Biochemist: The target is a nitrogen regulatory PII-like protein, possibly just one domain of it. The site is a patch of helices with neighboring loops and strands, and the binder is an antibody Fv, numbered sequentially along each chain.

Target: MSEETKGCDLIVTIVKKGFSEQIIQASIKAGAKGGTVVFGRGTGIHEKQKILGIPIEPEKEIIFTVVSKQQTEDILEAIKQAGELDKPGMGIGFVISLDRVIGMCHLLSDGTMICKY

Starting design: VH: EVQLQESGPSLVKPSQTLSLTCSVTGDSVTDIHWSWIRKFPGNKLEYMGYILFDGSTDYHPSLKSRISITRDTSKNQYYLQLNSVTTEDTATYYCASLNLNVWGAGTTVTVSS VL: DIVLTQSPATLSVTPGDSVSLSCRASQSILAFLHWYQQKSHESPRLLIKYAKKRASGIPSRFSGSGSGTDFTLSINSVETEDFGMYFCQQSASTLDTFGGGTKLEIK

Predicted starting complex, target first:
Amino acid sequence: MSEETKGCDLIVTIVKKGFSEQIIQASIKAGAKGGTVVFGRGTGIHEKQKILGIPIEPEKEIIFTVVSKQQTEDILEAIKQAGELDKPGMGIGFVISLDRVIGMCHLLSDGTMICKY
Amino acid sequence: EVQLQESGPSLVKPSQTLSLTCSVTGDSVTDIHWSWIRKFPGNKLEYMGYILFDGSTDYHPSLKSRISITRDTSKNQYYLQLNSVTTEDTATYYCASLNLNVWGAGTTVTVSS
Amino acid sequence: DIVLTQSPATLSVTPGDSVSLSCRASQSILAFLHWYQQKSHESPRLLIKYAKKRASGIPSRFSGSGSGTDFTLSINSVETEDFGMYFCQQSASTLDTFGGGTKLEIK
């Protein structure tokens, strides 16, 4: 049994508001078939601090990118570079292995339906 | 493992259409992004264009008026068509997926009378 | 359209020398710059991806550096099998482009 055909990973990328589009575009260029953006807010210890008496609550964008396991390392690298995630404060990315995935179907321009990554 | 193989004529007359085929094995032509790249006699590489998993294409601006990249999912092949060729289209043509770091062996096409 | 300018066009060296090849982009491409080697009668071979990451199976004498617009491929102690053409390629825009190449030849 080849591990290249066994499944998918979920890449979760958490960045500042406004940064998700460039990360999605880089991931698609690297072979991803898209991503889903969710808006969020951080509530960690640094986000409870105040500047001049005003609370700071930075907004976040969360990107979910489902990829085949064979593509994870390449797509993760593209995401890291596009988000500059090696630099402090730019964001975080992590990978979750997916046991089962459904709904991965695309209707092509010639009417063919593909349901595979 | 993914393998790519170009096929087509080695000689084409000026003003004719160059037609090349890339046969894909080890993966589906609908699963990844596929490109045509050519190398001119002076060792210059040109990215001619690509076809995405969803069938959409984009082409080098200098070629847009005469290039077409298509695919046949039932044969697991994708194609290059270059109309109105001149001697300046003489090159080695590669099919490739840069995302997968896979290249065909290349096929040399000479455009000559 | 993003233009990649490689220099020098030709670099003549003796095996054992260390060399650096330059690639300059007409606008920032962040780290979306990749390096290829092409020997006579072969398909291009990926050496470095994302400016600095060595591809699988590439010897450690190859290294890449740079970001933004200025990029360098370094070969520490050139070996006889290293002679051939070297190309940079960008993937920052919707359509990839290649540099004009640097020929590495024996002195």
């Amino acid at each position: 049994m080849s591990e290249e055909t066994k499944g998918c990973d979920l890449i979760v990328t958490i960045v500042k508001k406004g940064f998700s589009e460039q990360i999605i575009q880089a991931s698609i260029k690297a072979g991803a078939k898209g991503g889903t953006v969710v808006f969020g807010r951080g509530t960690g210890i640094h986000e409870k601090q105040k500047i001049l008496g005003i609370p700071i609550e930075p907004e976040k964008e969360i990107i979910f990118t489902v990829v085949s396991k064979q593509q994870t390392e390449d797509i993760l690298e593209a995401i890291k570079q596009a988000g500059e995630l090696d630099k402090p404060g730019m964001g975080i990315g992590f990978v979750i292995s997916l046991d089962r995935v459904i709904g991965m179907c695309h209707l092509l321009s010639d009417g063919t339906m593909i349901c595979k990554y | 493992e993914v393998q790519l193989q170009e096929s087509g004529p080695s000689l084409v007359k000026p003003s004719q259409t160059l037609s090349l085929t890339c046969s894909v094995t080890g993966d589906s032509v609908t699963d990844i992004h596929w490109s045509w790249i050519r190398k001119f006699p002076g060792n210059k590489l040109e990215y001619m264009g690509y076809i995405l998993f969803d069938g959409s294409t984009d082409y080098h601006p200098s070629l847009k008026s005469r290039i077409s990249i298509t695919r046949d999912t039932s044969k697991n092949q994708y194609y290059l068509q270059l109309n109105s060729v001149t001697t300046e289209d003489t090159a080695t043509y590669y099919c490739a997926s840069l995302n997968l770091n896979v290249w065909g062996a290349g096929t040399t096409v000479t455009v000559s009378s | 359209d993003i233009v990649l300018t490689q220099s020098p066009a030709t670099l003549s060296v003796t095996p054992g020398d260390s060399v650096s090849l330059s690639c300059r982009a007409s606008q920032s491409i962040l780290a979306f710059l990749h390096w290829y080697q092409q020997k006579s009668h072969e398909s291009p071979r990926l050496l470095i991806k994302y400016a600095k990451k060595r591809a699988s199976g590439i010897p450690s004498r190859f290294s890449g550096s740079g970001s933004g617009t200025d990029f360098t491929l370094s070969i520490n102690s050139v070996e006889t099998e290293d002679f051939g053409m070297y190309f940079c390629q960008q993937s920052a825009s919707t359509l990839d482009t290649f540099g004009g190449g640097t020929k590495l030849e024996i002195k």

What holds them together?

Structural biologist: Light-chain Phe32 and Tyr50 lie against the target helix bearing Glu77 and Gln81, light-chain Asp96 pairs with target Lys29, and heavy-chain Phe53 rests on target Lys33 and His106. All structures and binding effects here are computed, and experiments would be needed to confirm them.

Biochemist: What does the first step, heavy-chain D31N with light-chain L30N, do?

Structural biologist: Asp31 forms a salt bridge with target Lys116, while Leu30 has no steady contact. Computed binding goes up, so both mutations carry forward. Asn31 hydrogen-bonds to target Lys33, and Asn30 to the backbone of target Gln81. These amides, able to both donate and accept hydrogen bonds, may suit the polar surroundings.

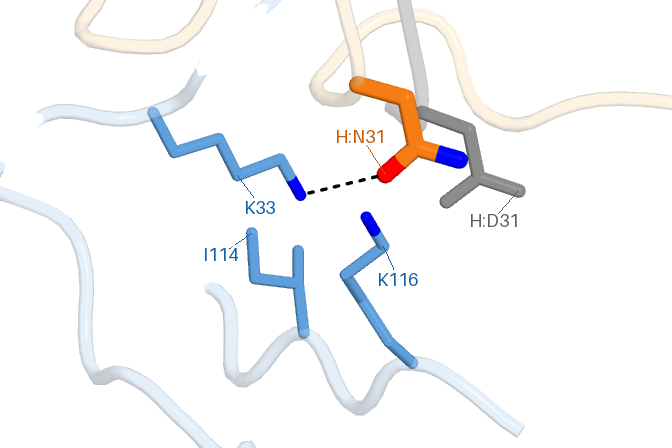
Heavy-chain D31N near target Lys33 and Lys116, with the old side chain gray, the new one orange and target residues blue. In every panel, a dashed line is a polar contact in that particular model; the text counts only contacts that most of the models share.

Biochemist: What about light-chain F32L/S91K?

Structural biologist: Phe32 covers target Ala78, Gln81 and Ala82; Ser91 grazes target Lys29. The variant scores below the best design so far. Lys91 makes a backbone hydrogen bond to Lys29, but Leu32 keeps only Gln81, suggesting that the small alanines need a broad ring over them.

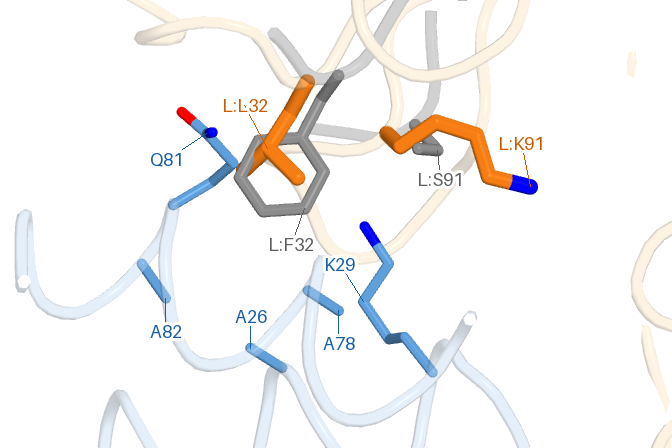
Light-chain F32L/S91K near target Lys29, Ala78, Gln81 and Ala82.

Biochemist: And heavy-chain I32L/F53M/N99G with light-chain S91G?

Structural biologist: Ile32 and Ser91 make only glancing contacts, Phe53 rests on target Lys33, and Asn99 hydrogen-bonds to the backbone of target Lys29 and Ala30. Predicted binding is essentially unchanged, so nothing is kept. The pose shifts and Leu32 and Met53 both meet Lys33, perhaps offsetting the lost Asn99 bonds.

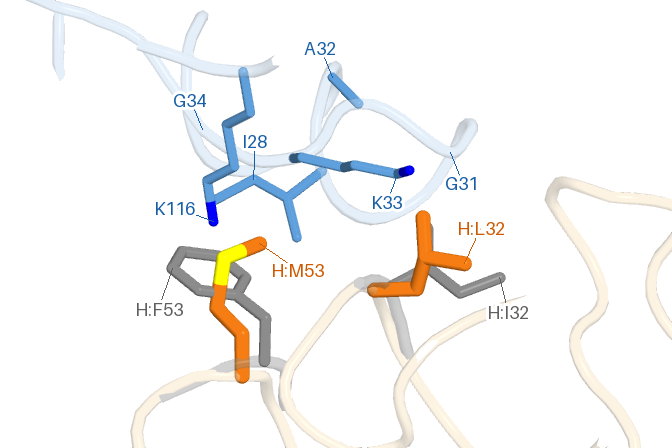
Heavy-chain F53M/I32L near target Ile28, Gly31 and Lys33, with the old binder overlaid on the new pose.

Biochemist: How does light-chain K53R/S91R fare?

Structural biologist: Lys53 pairs with target Glu77, and Ser91 brushes target Lys29. This combination outperforms in silico and becomes the best design so far. Arg53 keeps the salt bridge and Arg91 lies against Lys29. The added packing may outweigh their nearness to the like charges of target Lys80 and Lys29, respectively.

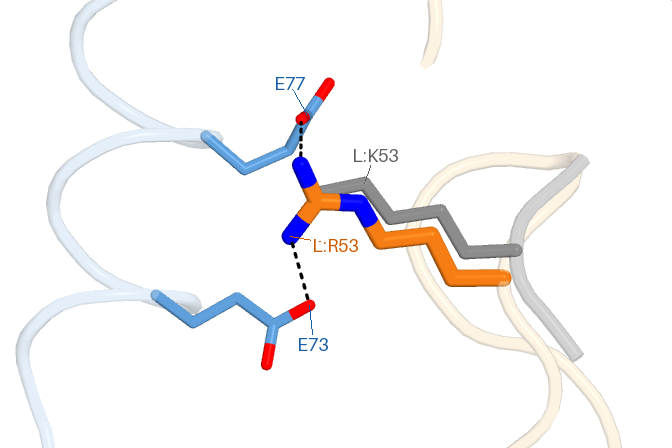
Light-chain K53R near target Glu73 and Glu77.

Biochemist: What happens with heavy-chain T30F/N99M and light-chain N30E/Y50L?

Structural biologist: Thr30 skims target Lys33, Asn99 and Asn30 hydrogen-bond to target backbone, and Tyr50 spans target Asp74, Glu77 and Ala78. Computed binding drops sharply, and no reliable pose emerges. Removing several anchors together could explain it.

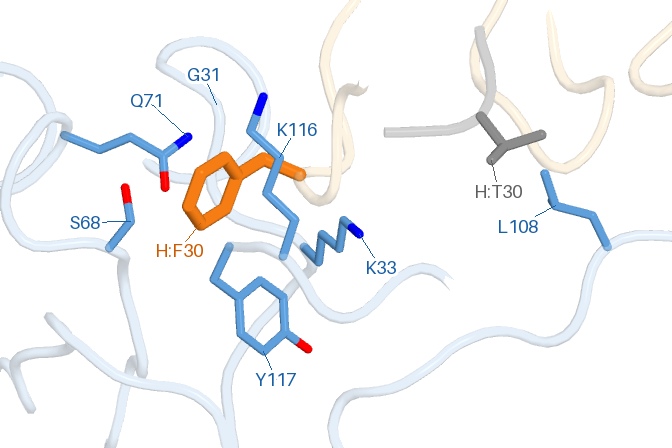
Heavy-chain T30F near target Lys33 and Leu108, overlaid on the earlier pose.

Biochemist: And heavy-chain N99T with light-chain L95I?

Structural biologist: Asn99 bonds to the backbone of target Lys29 and touches Ala30; Leu95 hardly reaches Lys29. The pair scores level with the best design so far and is not kept. Thr99 trades the hydrogen bond for packing on target Ala30 and Gly31, apparently an even exchange.

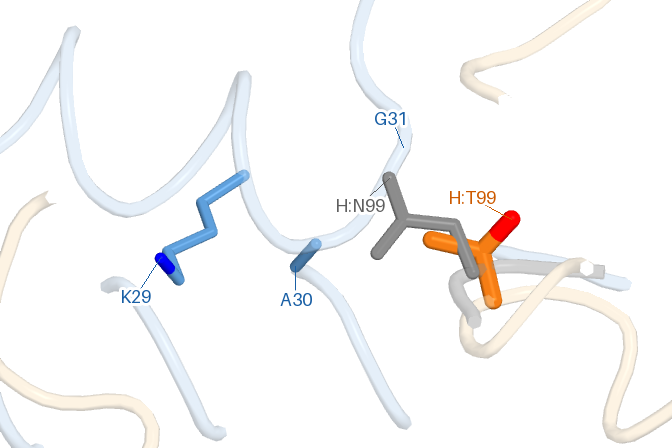
Heavy-chain N99T near target Lys29, Ala30 and Gly31.

Biochemist: What comes of light-chain Y50N/R53E?

Structural biologist: Tyr50 lies along the target's acidic helix, and Arg53 pairs with its Glu77. The change is computed to be strongly unfavorable, leaving the pose uncertain. Glutamate would face like charges, and asparagine probably covers too little of the helix.

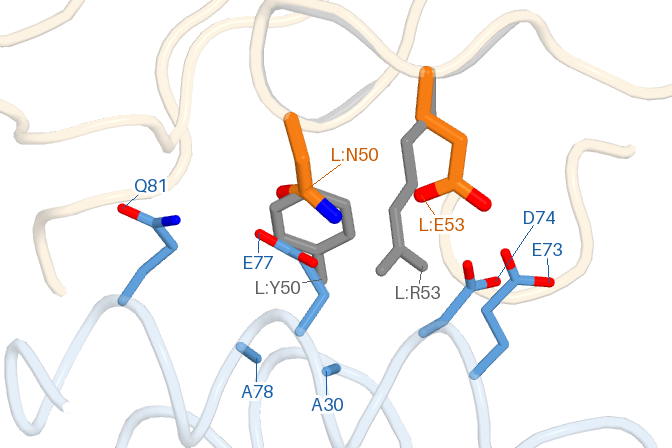
Light-chain Y50N/R53E near target Asp74, Glu77 and Ala78, overlaid on the earlier pose.

Biochemist: How about light-chain F32Y/D96T?

Structural biologist: Phe32 sits on target Ala78, Gln81 and Ala82, and Asp96 pairs with target Lys29. Predicted binding is greatly reduced, with no dependable placement. Threonine cannot balance the lysine's charge, and the added hydroxyl may fit poorly over the alanines.

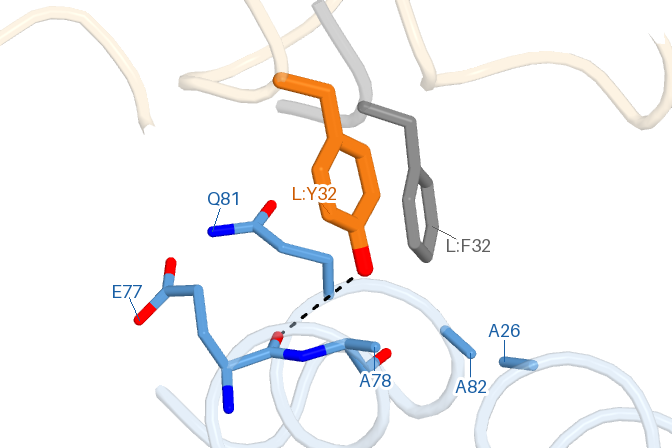
Light-chain F32Y near target Ala78, Gln81 and Ala82.

Biochemist: Take heavy-chain H33W with light-chain F32L/Y50H/D96W.

Structural biologist: His33 grazes target Ile28 and Lys29, Phe32 and Tyr50 cover the helix, and Asp96 holds Lys29. The variant badly underperforms in silico and finds no convincing pose. Changing both helix-facing rings while losing the salt bridge is a plausible cause.

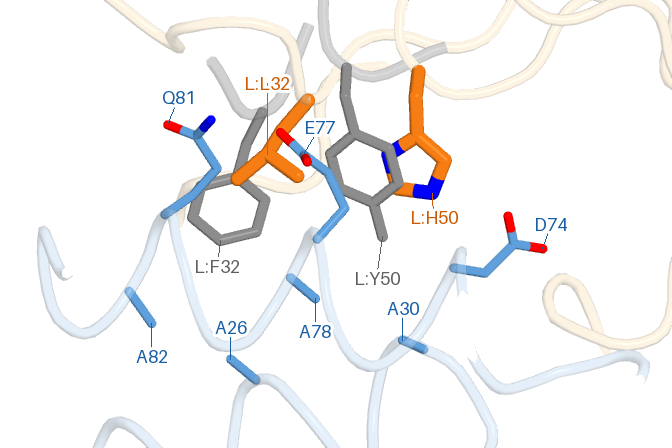
Light-chain Y50H/F32L near target Glu77, Ala78, Gln81 and Ala82.

Biochemist: What does heavy-chain N99L with light-chain Y50K give?

Structural biologist: Asn99 contacts target Lys29 and Ala30; Tyr50 contacts target Asp74, Glu77 and Ala78. It scores far below the best design so far, without a settled pose. Lysine matches the acids in charge but may be a poor cover for Ala78, and Leu99 could also contribute.

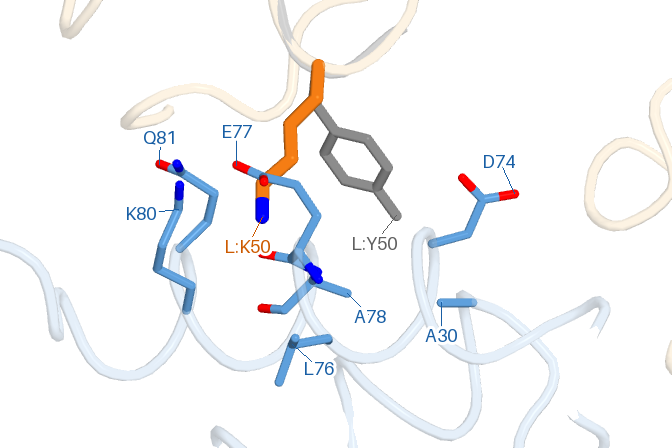
Light-chain Y50K near target Asp74, Glu77 and Ala78, overlaid on the earlier pose.

Biochemist: And light-chain A31Q/R53Y?

Structural biologist: Ala31 nestles against target Gln81 with a backbone hydrogen bond, and Arg53 pairs with target Glu77. Computed binding goes down steeply, and the placement becomes unreliable. Glutamine may crowd the helix, while tyrosine gives up the salt bridge.

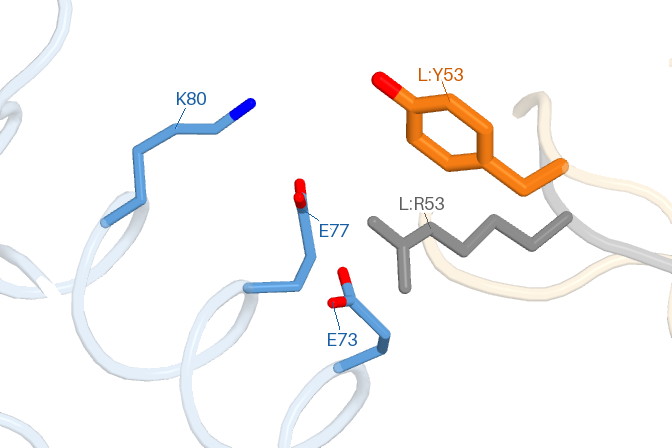
Light-chain R53Y near target Glu73, Glu77 and Lys80.

Biochemist: How does heavy-chain G26E with light-chain D96N compare?

Structural biologist: Gly26 has no steady contact; Asp96 pairs with target Lys29. Predicted binding is reduced. Glu26 stays clear of the target, and Asn96 offers Lys29 a hydrogen bond in place of the salt bridge. Since asparagine is nearly aspartate's shape, the missing charge is the likely cause.

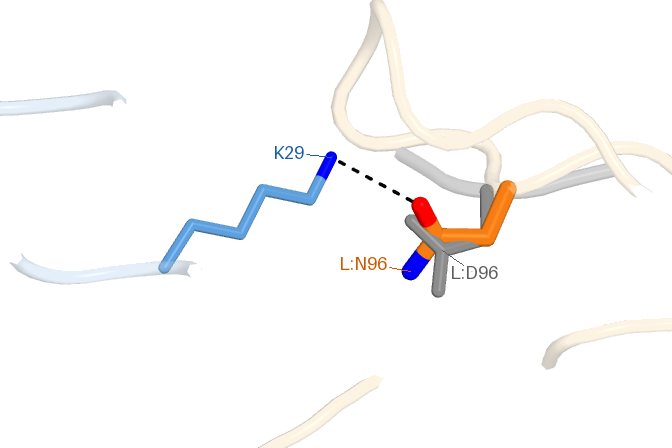
Light-chain D96N near target Lys29.

Biochemist: What about heavy-chain D58A/N99T/L100G with light-chain S93E?

Structural biologist: Asp58 and Leu100 lack steady contacts, Asn99 meets target Lys29 and Ala30, and Ser93 makes a backbone hydrogen bond to Lys29. Predicted binding is improved, and all four carry forward. Thr99 rests on Ala30, Glu93 keeps the backbone bond, and Ala58 and Gly100 remain out of contact. Heavy-chain His33 gains contacts with target Gly31 and Ala32, and heavy-chain Leu52 with target Ile28. A closer heavy-chain fit may explain the gain, though no single mutation can be credited.

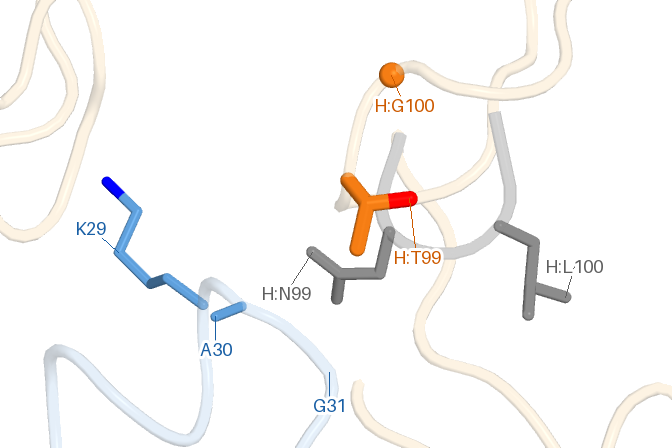
Heavy-chain N99T/L100G near target Lys29, Ala30 and Gly31.

Biochemist: And light-chain R53Q/D96Q?

Structural biologist: Arg53 now pairs with target Asp74 and bonds to the backbone of Glu73; Asp96 still holds target Lys29. This step is computed to be highly unfavorable. The pose moves and both glutamines only skim the target, probably because neutral amides cannot replace the salt bridges.

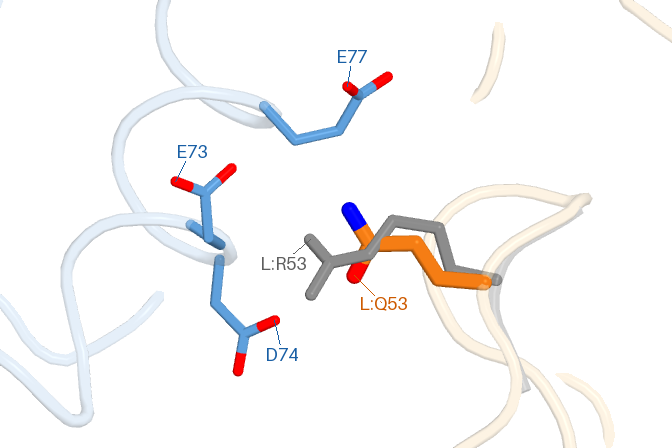
Light-chain R53Q near target Glu73, Asp74 and Glu77.

Biochemist: What does heavy-chain L52Y/T99S do?

Structural biologist: Leu52 touches target Ile28, and Thr99 target Ala30. Computed binding goes down. Tyr52 still reaches Ile28, but Ser99, lacking threonine's methyl, loses Ala30. Light-chain packing on target Asp74 also slips, so the cost may be shared.

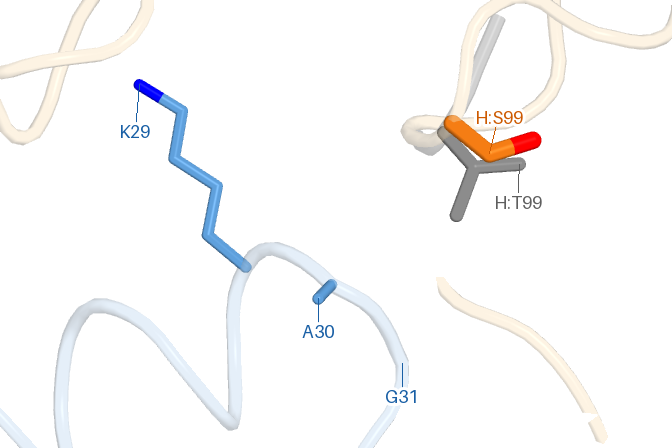
Heavy-chain T99S near target Lys29, Ala30 and Gly31.

Biochemist: How about heavy-chain D54S/G55R with light-chain Y50M/L95A?

Structural biologist: Asp54 contacts target Leu108 and Ser109, Tyr50 covers target Glu77 and Ala78, and Gly55 and Leu95 make slight contact. Predicted binding holds about steady, so these are not kept. Met50 takes over the helix packing and adds target Gln81, while the other three touch nothing steadily. In a shifted pose, new heavy-chain bonds to target Lys33 and Gln71 may compensate.

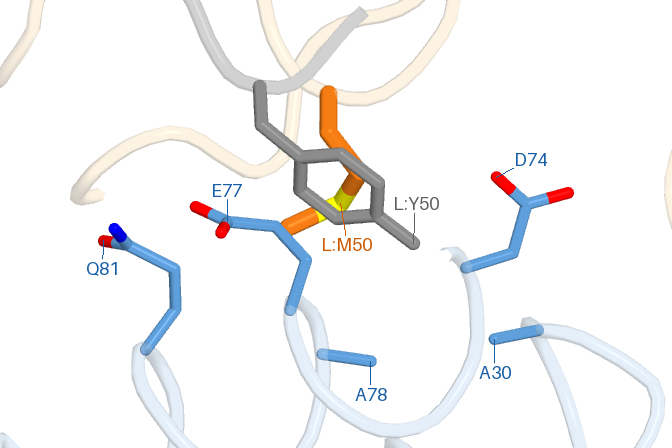
Light-chain Y50M near target Glu77, Ala78 and Gln81.

Biochemist: And heavy-chain L98Q with light-chain Y50F?

Structural biologist: Leu98 leans on target Lys29, and Tyr50 on target Glu77 and Ala78. The pair performs about equally in silico and is set aside. Gln98 keeps its contact, and Phe50 keeps the packing and adds target Asp74, suggesting that the hydroxyl is dispensable.

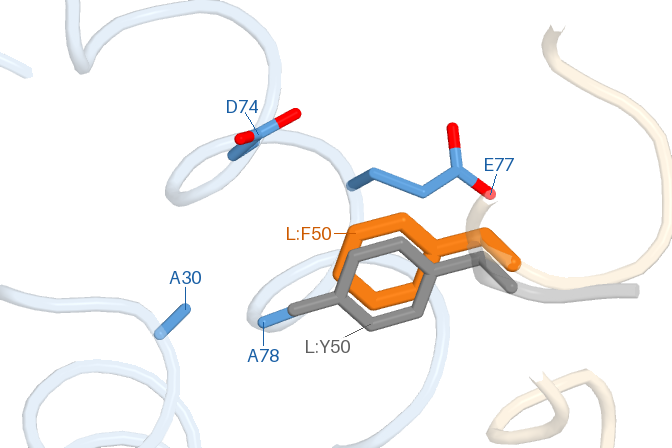
Light-chain Y50F near target Asp74, Glu77 and Ala78.

Biochemist: What happens with light-chain A31G/R53F?

Structural biologist: Ala31 meets target Gln81, and Arg53 engages target Glu73 and Asp74. Computed binding stays much the same, and neither mutation is kept. Gly31 retains the backbone hydrogen bond, and Phe53 lies against target Glu77. Packing may substitute for the salt bridge here, so the earlier losses involving position 53 may owe much to the accompanying mutations.

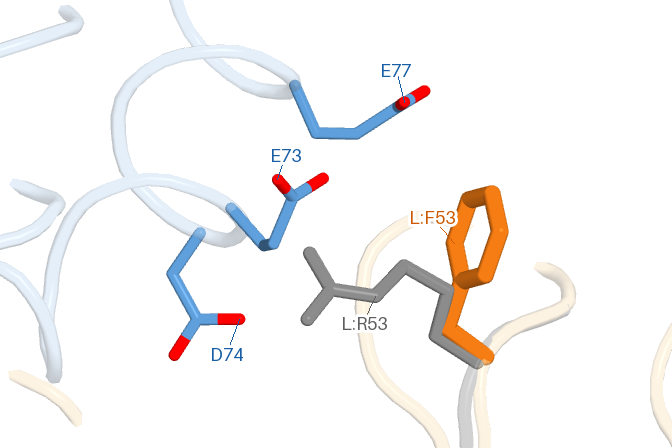
Light-chain R53F near target Glu73, Asp74 and Glu77.

Biochemist: Which design is best overall?

Structural biologist: The one with heavy-chain D31N/D58A/N99T/L100G and light-chain L30N/K53R/S91R/S93E. Its predicted binding is far above the starting design's, with moderate confidence in the interface.

Final design: VH: EVQLQESGPSLVKPSQTLSLTCSVTGDSVTNIHWSWIRKFPGNKLEYMGYILFDGSTAYHPSLKSRISITRDTSKNQYYLQLNSVTTEDTATYYCASLTGNVWGAGTTVTVSS VL: DIVLTQSPATLSVTPGDSVSLSCRASQSINAFLHWYQQKSHESPRLLIKYAKRRASGIPSRFSGSGSGTDFTLSINSVETEDFGMYFCQQRAETLDTFGGGTKLEIK

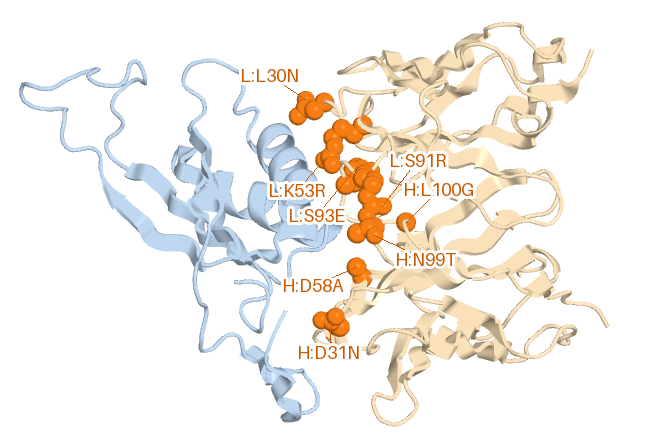
The whole final complex, with the target pale blue, the binder pale orange and side chains that differ from the start as orange spheres.

Biochemist: So what does this target want from a binder?

Structural biologist: The predictions favor an acid at light-chain 96 facing target Lys29, with backbone hydrogen bonds from the surrounding loop. Along the target helix, they favor light-chain Phe32 over the alanines, a small residue at 31 and asparagine at 30 beside Gln81, and tyrosine, phenylalanine or methionine at 50. Arginine at light-chain 53 suits the acidic patch, though phenylalanine is tolerated alongside Gly31.

On the heavy chain, they favor Asn31 and Phe53 at target Lys33, His33 and Leu52 at target Ile28, and threonine or asparagine at 99 against target Ala30.

They argue against removing the light-chain Asp96 charge, replacing Phe32, putting asparagine, histidine, lysine or leucine at light-chain 50, or facing the acidic helix with glutamate. Because mutations always come in groups, each of these preferences remains an inference.